# Shaping a nanobody to an Rrf2 family regulator

How can one binder satisfy a surface that mixes oily side chains, charges and exposed backbone? That is the problem posed by this site on a bacterial Rrf2 family transcriptional regulator, where a nanobody must cover nonpolar groups without leaving polar ones short of partners.

Target: MFTKSCDYGILATFYIANNSNEKKYVGLKEIADATSIPPHFLSKVLSILVKNKILSSTKGLNGGFKLKRNATKINMLDIIKAIDGTDIFDNCLLGLKECSDENPCLIHDHYKIIKEDFINLLSKETLQVLIEHLKNRENKN

Starting nanobody: QVQLQESGGGLVQAGGSLRLSCAASGSISRNPAMGWYRQAPGKQREFVAISDGEEIDYAGSVKGRFTISRDNAKNTVYLQMNSLEPEDTAVYYCNVSEPYKKYWGQGTQVTVSA

Predicted starting complex, target first:
Amino acid sequence: MFTKSCDYGILATFYIANNSNEKKYVGLKEIADATSIPPHFLSKVLSILVKNKILSSTKGLNGGFKLKRNATKINMLDIIKAIDGTDIFDNCLLGLKECSDENPCLIHDHYKIIKEDFINLLSKETLQVLIEHLKNRENKN
Amino acid sequence: QVQLQESGGGLVQAGGSLRLSCAASGSISRNPAMGWYRQAPGKQREFVAISDGEEIDYAGSVKGRFTISRDNAKNTVYLQMNSLEPEDTAVYYCNVSEPYKKYWGQGTQVTVSA
């Protein structure tokens, strides 16, 4: 469903959220080493996330990346839209270019309901919720 | 366990060509990033080329001369090396990357004589 770049973006942003704060940036090498994302693709994805105001960056010796906004204000949908755009939410499941609310394909109305529920799920899953969920699983183990 | 089988290295004169291949086997993701690094004697390992199946990138020193390709059905990555120069002499390592895991081959020697 989503591109490799989107997968990298989600993974990297989660790492950054969990390892940065107001005064601490996380560098490219640290992210790449921890996530095993190839550094050359990671740098491209991080640049996109900075451009779309999900991350902020600074140059120099102690430079790197941190969240541009609080983890409670960034959800999965924000990251997906920044990297993959909205085409996956607007396109027909069957790939019919003429499929629309006004000219529906066979499954359009049912798929629209599922798609709306999926979008709603992604909008509710903030970085903060994901971080807290991970901490709860670690504690129970 | 993931195993990487590299082949295709050897001795070639400057201006010549070689094709490297690396087959990955074992428990890996369906579509990992696959690529090539190299290490000349007394130097650090350096990036050569990589493909994640959607994007390709090359080191500047090999762009235009080397071509990476892959056969996803065989989990195999290839490096076509053209217009080889003595400075390309190195051990070439296959790399396979997936979330939180990296795998390296044992390397294959490429030697380019003047």

Residues are numbered sequentially along each chain, with no antibody numbering scheme. All structures and outcomes here come from computer prediction, not from experiment. Each design modifies the current lead, initially the starting nanobody, and is compared with it.

## Across the three binding loops

What happens with arginine in place of the binder's Glu55, methionine in place of Tyr100 and leucine in place of Lys101? The design ranks worse. In the lead, CDR2's Glu55 rests against the target's Phe41. In CDR3, Tyr100 covers target Leu11, Ala34 and Thr35, and the Lys101 backbone hydrogen-bonds to target Ser36. The variant has no reliable pose, so the cause remains open.

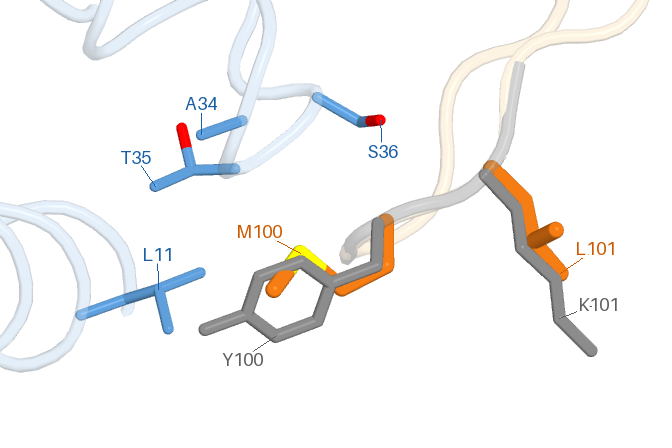
Met100 and Leu101 near target Leu11, Ala34, Thr35 and Ser36, with old side chains gray, new ones orange and target residues blue. In every panel, a dashed line is a polar contact in that particular model; the description keeps to bonds found in a majority of the models.

How does the binder fare with tyrosine in place of Asn31, glutamine in place of Ser51 and valine in place of Ile56? Binding is predicted to diminish sharply. The backbone of CDR1's Asn31 hydrogen-bonds to target Lys4 in the lead, while the other two only graze target Phe41. With no dependable pose for the variant, these modest contacts cannot explain the drop.

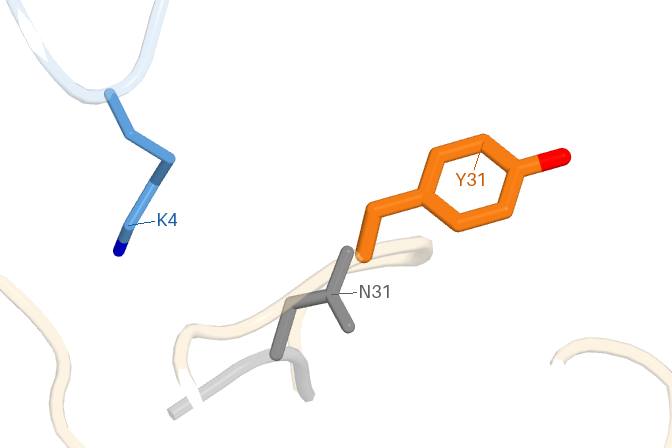
Tyrosine in place of Asn31, with target Lys4.

What about arginine in place of both Ala33 and Glu98, with histidine in place of Ser51? This design ranks far worse and yields no trustworthy pose. The binder's small Ala33 normally sits against target Pro38, where arginine may not fit. However, Ser51 and Glu98, which skim target Phe41 and Thr35–Ser36 respectively, change too, so crowding is only one possibility.

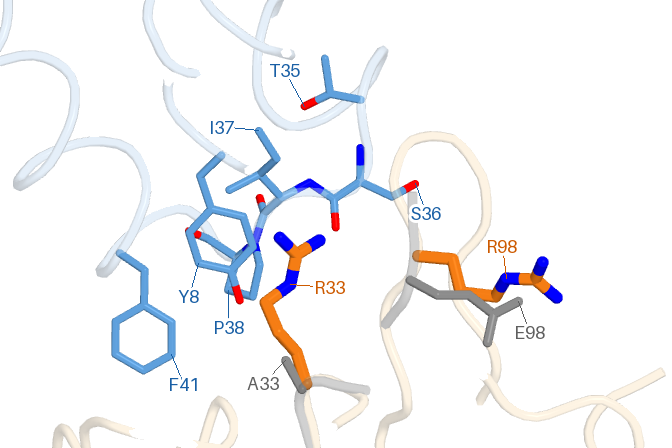
Arg33 and Arg98 overlaid on the earlier pose, near target Tyr8, Ser36, Pro38 and Phe41.

## The surfaces around target Leu11 and Phe41

What follows from isoleucine in place of the binder's Pro32 and tryptophan in place of Tyr100? The pair is predicted to improve binding and becomes the current lead. Trp100 keeps the tyrosine's contacts, including a backbone-to-backbone hydrogen bond with target Thr35, and also reaches target Phe14 and Tyr15. Ile32 lies against target Tyr8, whereas proline only brushed Lys4. Both plausibly bury more nonpolar surface, though their contributions cannot be separated.

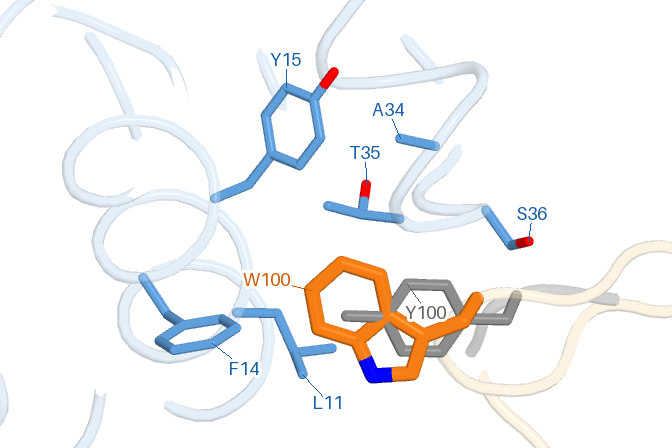
Tryptophan in place of Tyr100, among target Leu11, Phe14, Tyr15, Ala34 and Thr35.

How does CDR2 respond to asparagine in place of Asp52, tyrosine in place of Ile56 and alanine in place of Asp57? The design ranks better, and all three substitutions carry forward. Asn52 retains the hydrogen bond to target Tyr8, Ala57 still meets target Phe41, and Tyr56 stays peripheral. The binder's Arg30 gains a backbone hydrogen bond to target Lys4. Removing two negative charges beside Phe41 may ease burial of that ring, but no substitution is tested alone.

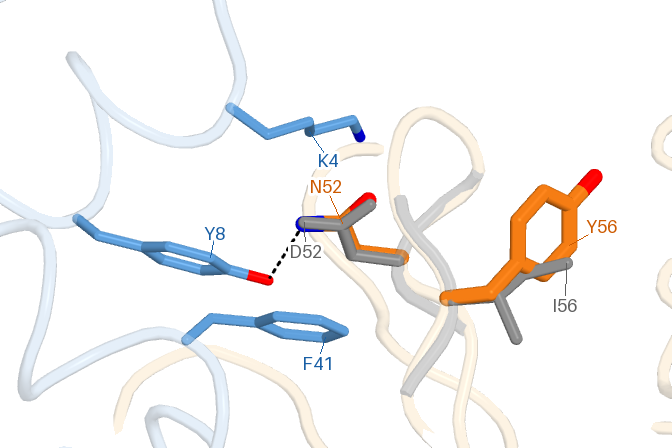
Asn52 and Tyr56, with target Lys4, Tyr8 and Phe41.

What does aspartate in place of CDR3's Pro99 do? It is expected to reduce affinity greatly. Aspartate still touches target Leu11, but sets a charge against a hydrocarbon side chain and lacks proline's backbone restraint. The binder's Ser97 also loses contact with target Ser36, suggesting a shift in the loop.

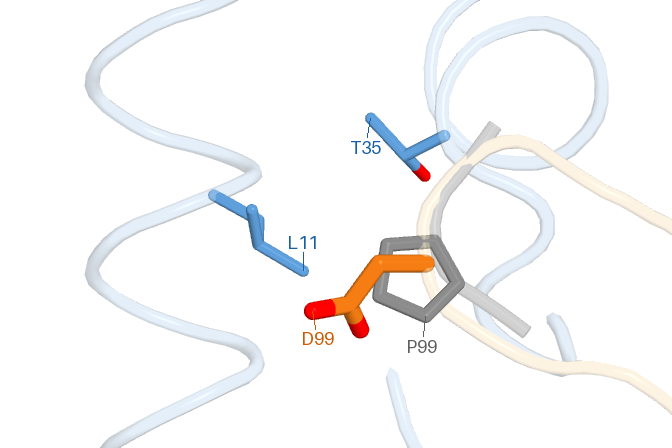
Aspartate in place of Pro99, with target Leu11 and Thr35.

## The target loop around Ser36

What is the effect of tyrosine in place of the binder's Ser97? Predicted binding is about the same, and the current lead stays. The ring extends beyond target Ser36 to Ile37, Pro38 and Pro39, and the binder's Glu98 gains a backbone hydrogen bond to Ser36. There appears to be room here, but more contact need not bring a better result.

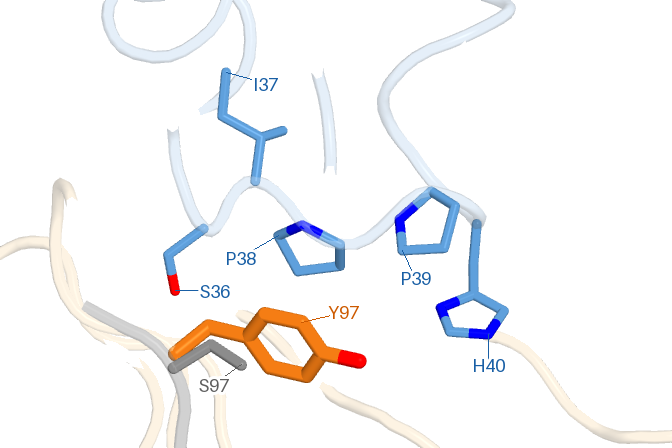
Tyrosine in place of Ser97, along target Ser36 to His40.

Where do proline in place of Ala33, isoleucine in place of Tyr56 and glutamine in place of Lys102 leave the binder? It ranks far worse. The new residues keep their predecessors' partners, target Pro38, Phe41 and Ser36 respectively, although the binder's Arg30 loses its backbone bond to target Lys4. Proline might strain CDR1, or the lysine's charge might matter; the contacts do not settle it.

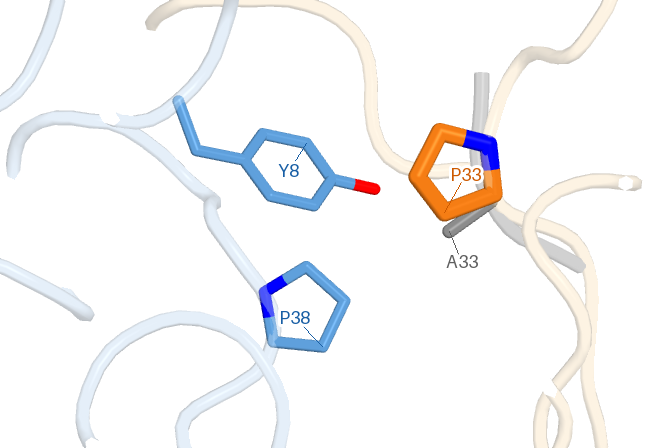
Proline in place of Ala33, with target Tyr8 and Pro38.

And with leucine in place of Ser97 and histidine in place of Lys102 in CDR3? These are predicted to impair binding severely. Leu97 touches target Ser36 and Pro38, while His102 only skims target Asp33 and Ser36, giving up the lysine's closer fit against Ser36. Since position 97 tolerates tyrosine, losing the lysine is the likelier cause, though leucine is not cleared.

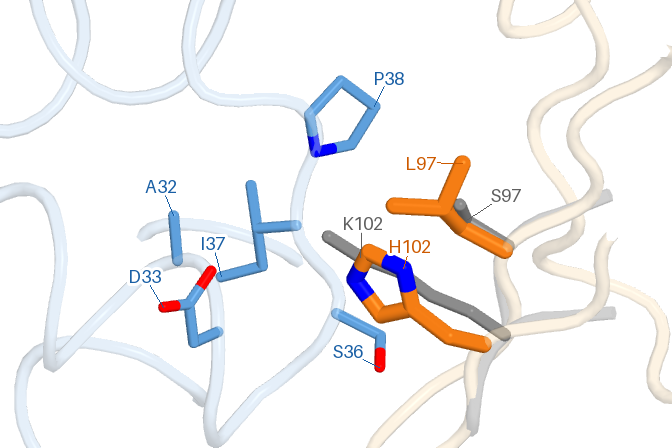
His102 and Leu97 beside the target stretch from Ala32 to Pro38.

## CDR2 and the helix bearing target Lys4

What comes of valine in place of the binder's Ile50, proline in place of Asn52 and glycine in place of Glu98? The design ranks worse. Its pose changes: positions 50 and 52 leave target Phe41 and its neighbors for Lys23, and Gly98 grazes target Tyr15 and Ala34. Valine offers less surface, and proline cannot reproduce asparagine's side-chain hydrogen bonding, so either could loosen the original arrangement.

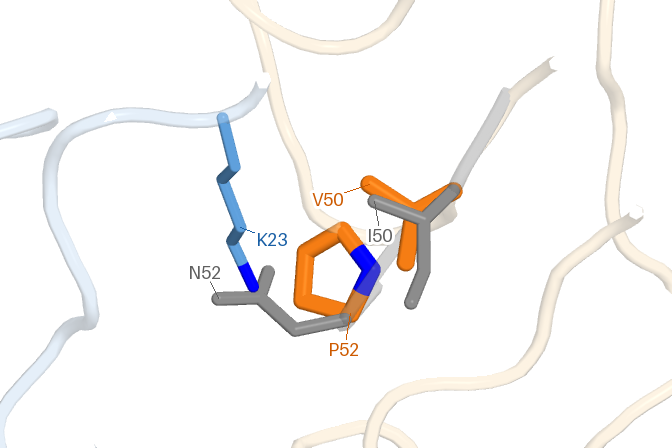
Pro52 and Val50 near target Lys23, with the old binder overlaid on the new pose.

How much difference does histidine in place of CDR2's Glu54 make? Affinity is expected to fall steeply. In the lead, glutamate lies against target Lys4 and hydrogen-bonds to its backbone. A carboxylate suits the exposed amides at the start of a helix, and histidine is probably a poor stand-in, although no reliable pose emerges to confirm this.

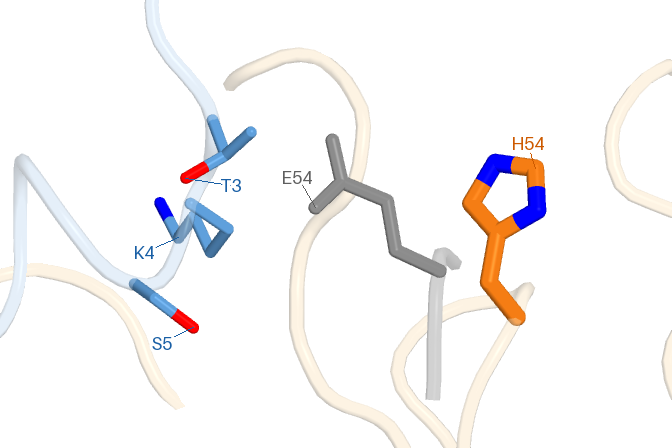
Histidine in place of Glu54, with target Thr3, Lys4 and Ser5.

What if the binder has tyrosine in place of both Arg30 and Trp100, and aspartate in place of Asn52? It ranks far worse. Tyr30 loses arginine's salt bridge with target Asp7 and its backbone bond to Lys4. Tyr100 holds target Ala34 and Thr35 but no longer reaches Leu11, Phe14 or Tyr15. Asp52 keeps its bond to target Tyr8 and adds contacts, so the losses at 30 and 100 seem the more probable causes.

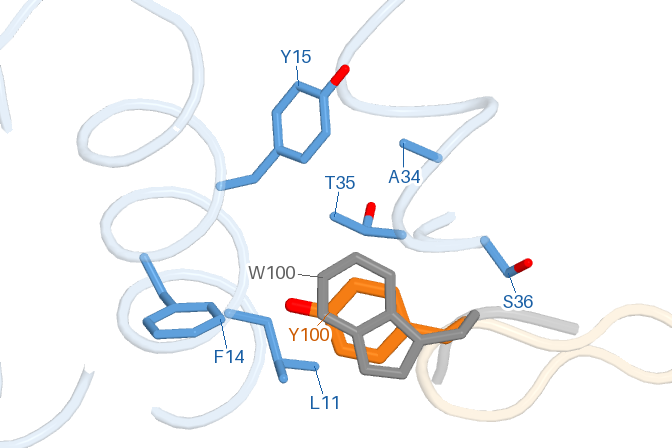
Tyrosine in place of Trp100, with target Leu11, Phe14, Tyr15, Ala34 and Thr35.

## CDR3 and its neighbors

How do proline in place of Ala33, asparagine in place of Lys101 and alanine in place of Lys102 affect the binder? Together they are predicted to diminish binding greatly. The lead's residues meet target Pro38 and Ser36, but the variant cannot be placed with confidence. Proline at 33 and loss of Lys102 again accompany a large decline, still without being isolated.

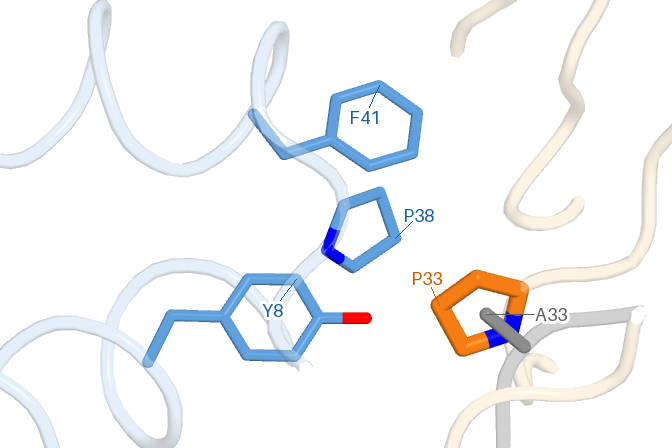
Proline in place of Ala33, with target Tyr8, Pro38 and Phe41.

What results from valine in place of the binder's Glu98? It is predicted to boost binding and gives a new current lead. Like glutamate, valine hardly reaches target Thr35 and Ser36. The differences lie in CDR1, where Ile32 gains a backbone hydrogen bond to target Tyr8 and packing against Tyr8 and Ser36, while Arg30 loses its backbone bond to Lys4. An uncharged, branched residue may help indirectly by settling the loops.

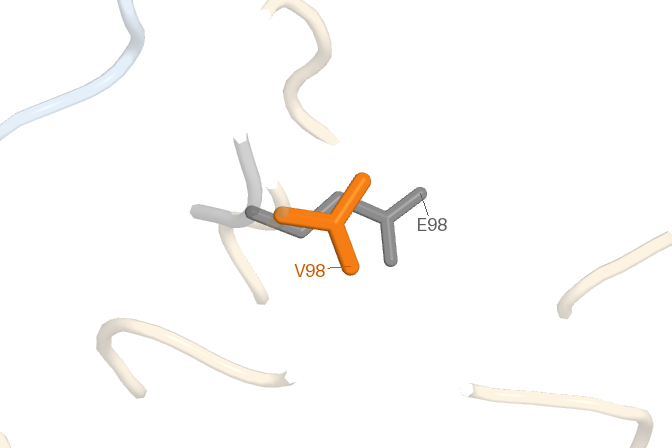
Valine in place of Glu98, with no target residue close enough to be drawn.

What happens with leucine in place of the binder's Pro99? The design ranks far worse, with no credible pose. Leucine should suit target Leu11 chemically, yet it fares badly, as aspartate does. This suggests that proline's compact shape or backbone restraint matters beyond its nonpolar character.

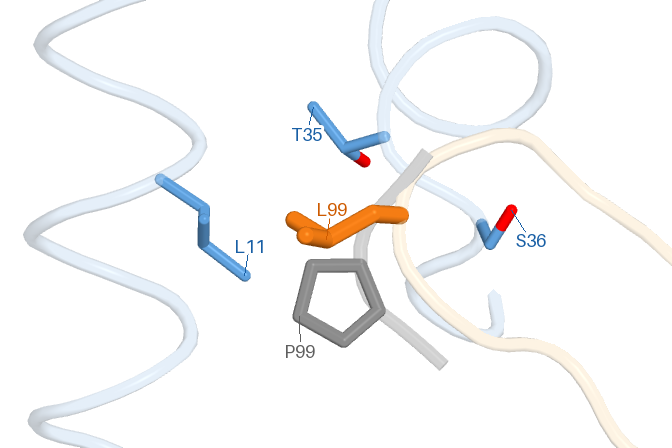
Leu99 overlaid on the earlier pose, near target Leu11, Thr35 and Ser36.

## The whole interface

The best design overall carries Ile32, Asn52, Tyr56, Ala57, Val98 and Trp100. It ranks far better than the start, and its predicted interface is moderately confident.

Final nanobody: QVQLQESGGGLVQAGGSLRLSCAASGSISRNIAMGWYRQAPGKQREFVAISNGEEYAYAGSVKGRFTISRDNAKNTVYLQMNSLEPEDTAVYYCNVSVPWKKYWGQGTQVTVSA

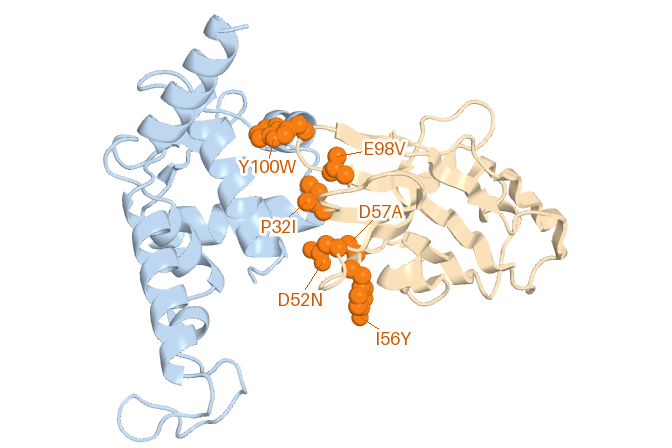
The final complex, with the target pale blue, the binder pale orange and side chains that differ from the start as orange spheres.

So what does this target want? The predictions favor a large aromatic at binder position 100 to span target Leu11, Phe14 and Tyr15, with proline at 99 and valine at 98. They favor nonpolar cover elsewhere too: Ile32 against target Tyr8, a small Ala33 against Pro38, and Phe47, Ile50 and Ala57 across the Pro38–His40–Phe41 surface.

Around these, the modelled interface pairs binder Glu54 with the target's Lys4 backbone, Asn52 with Tyr8, Arg30 with Asp7 and Glu55 with Lys44, while Ser97, Lys101 and Lys102 meet target Ser36.

The clearest things to avoid, each tested alone, are aspartate or leucine at 99 and histidine at 54. Proline at 33 and replacement of Lys102 are also disfavored, though only in combinations, and tyrosine at 97 brings no predicted gain.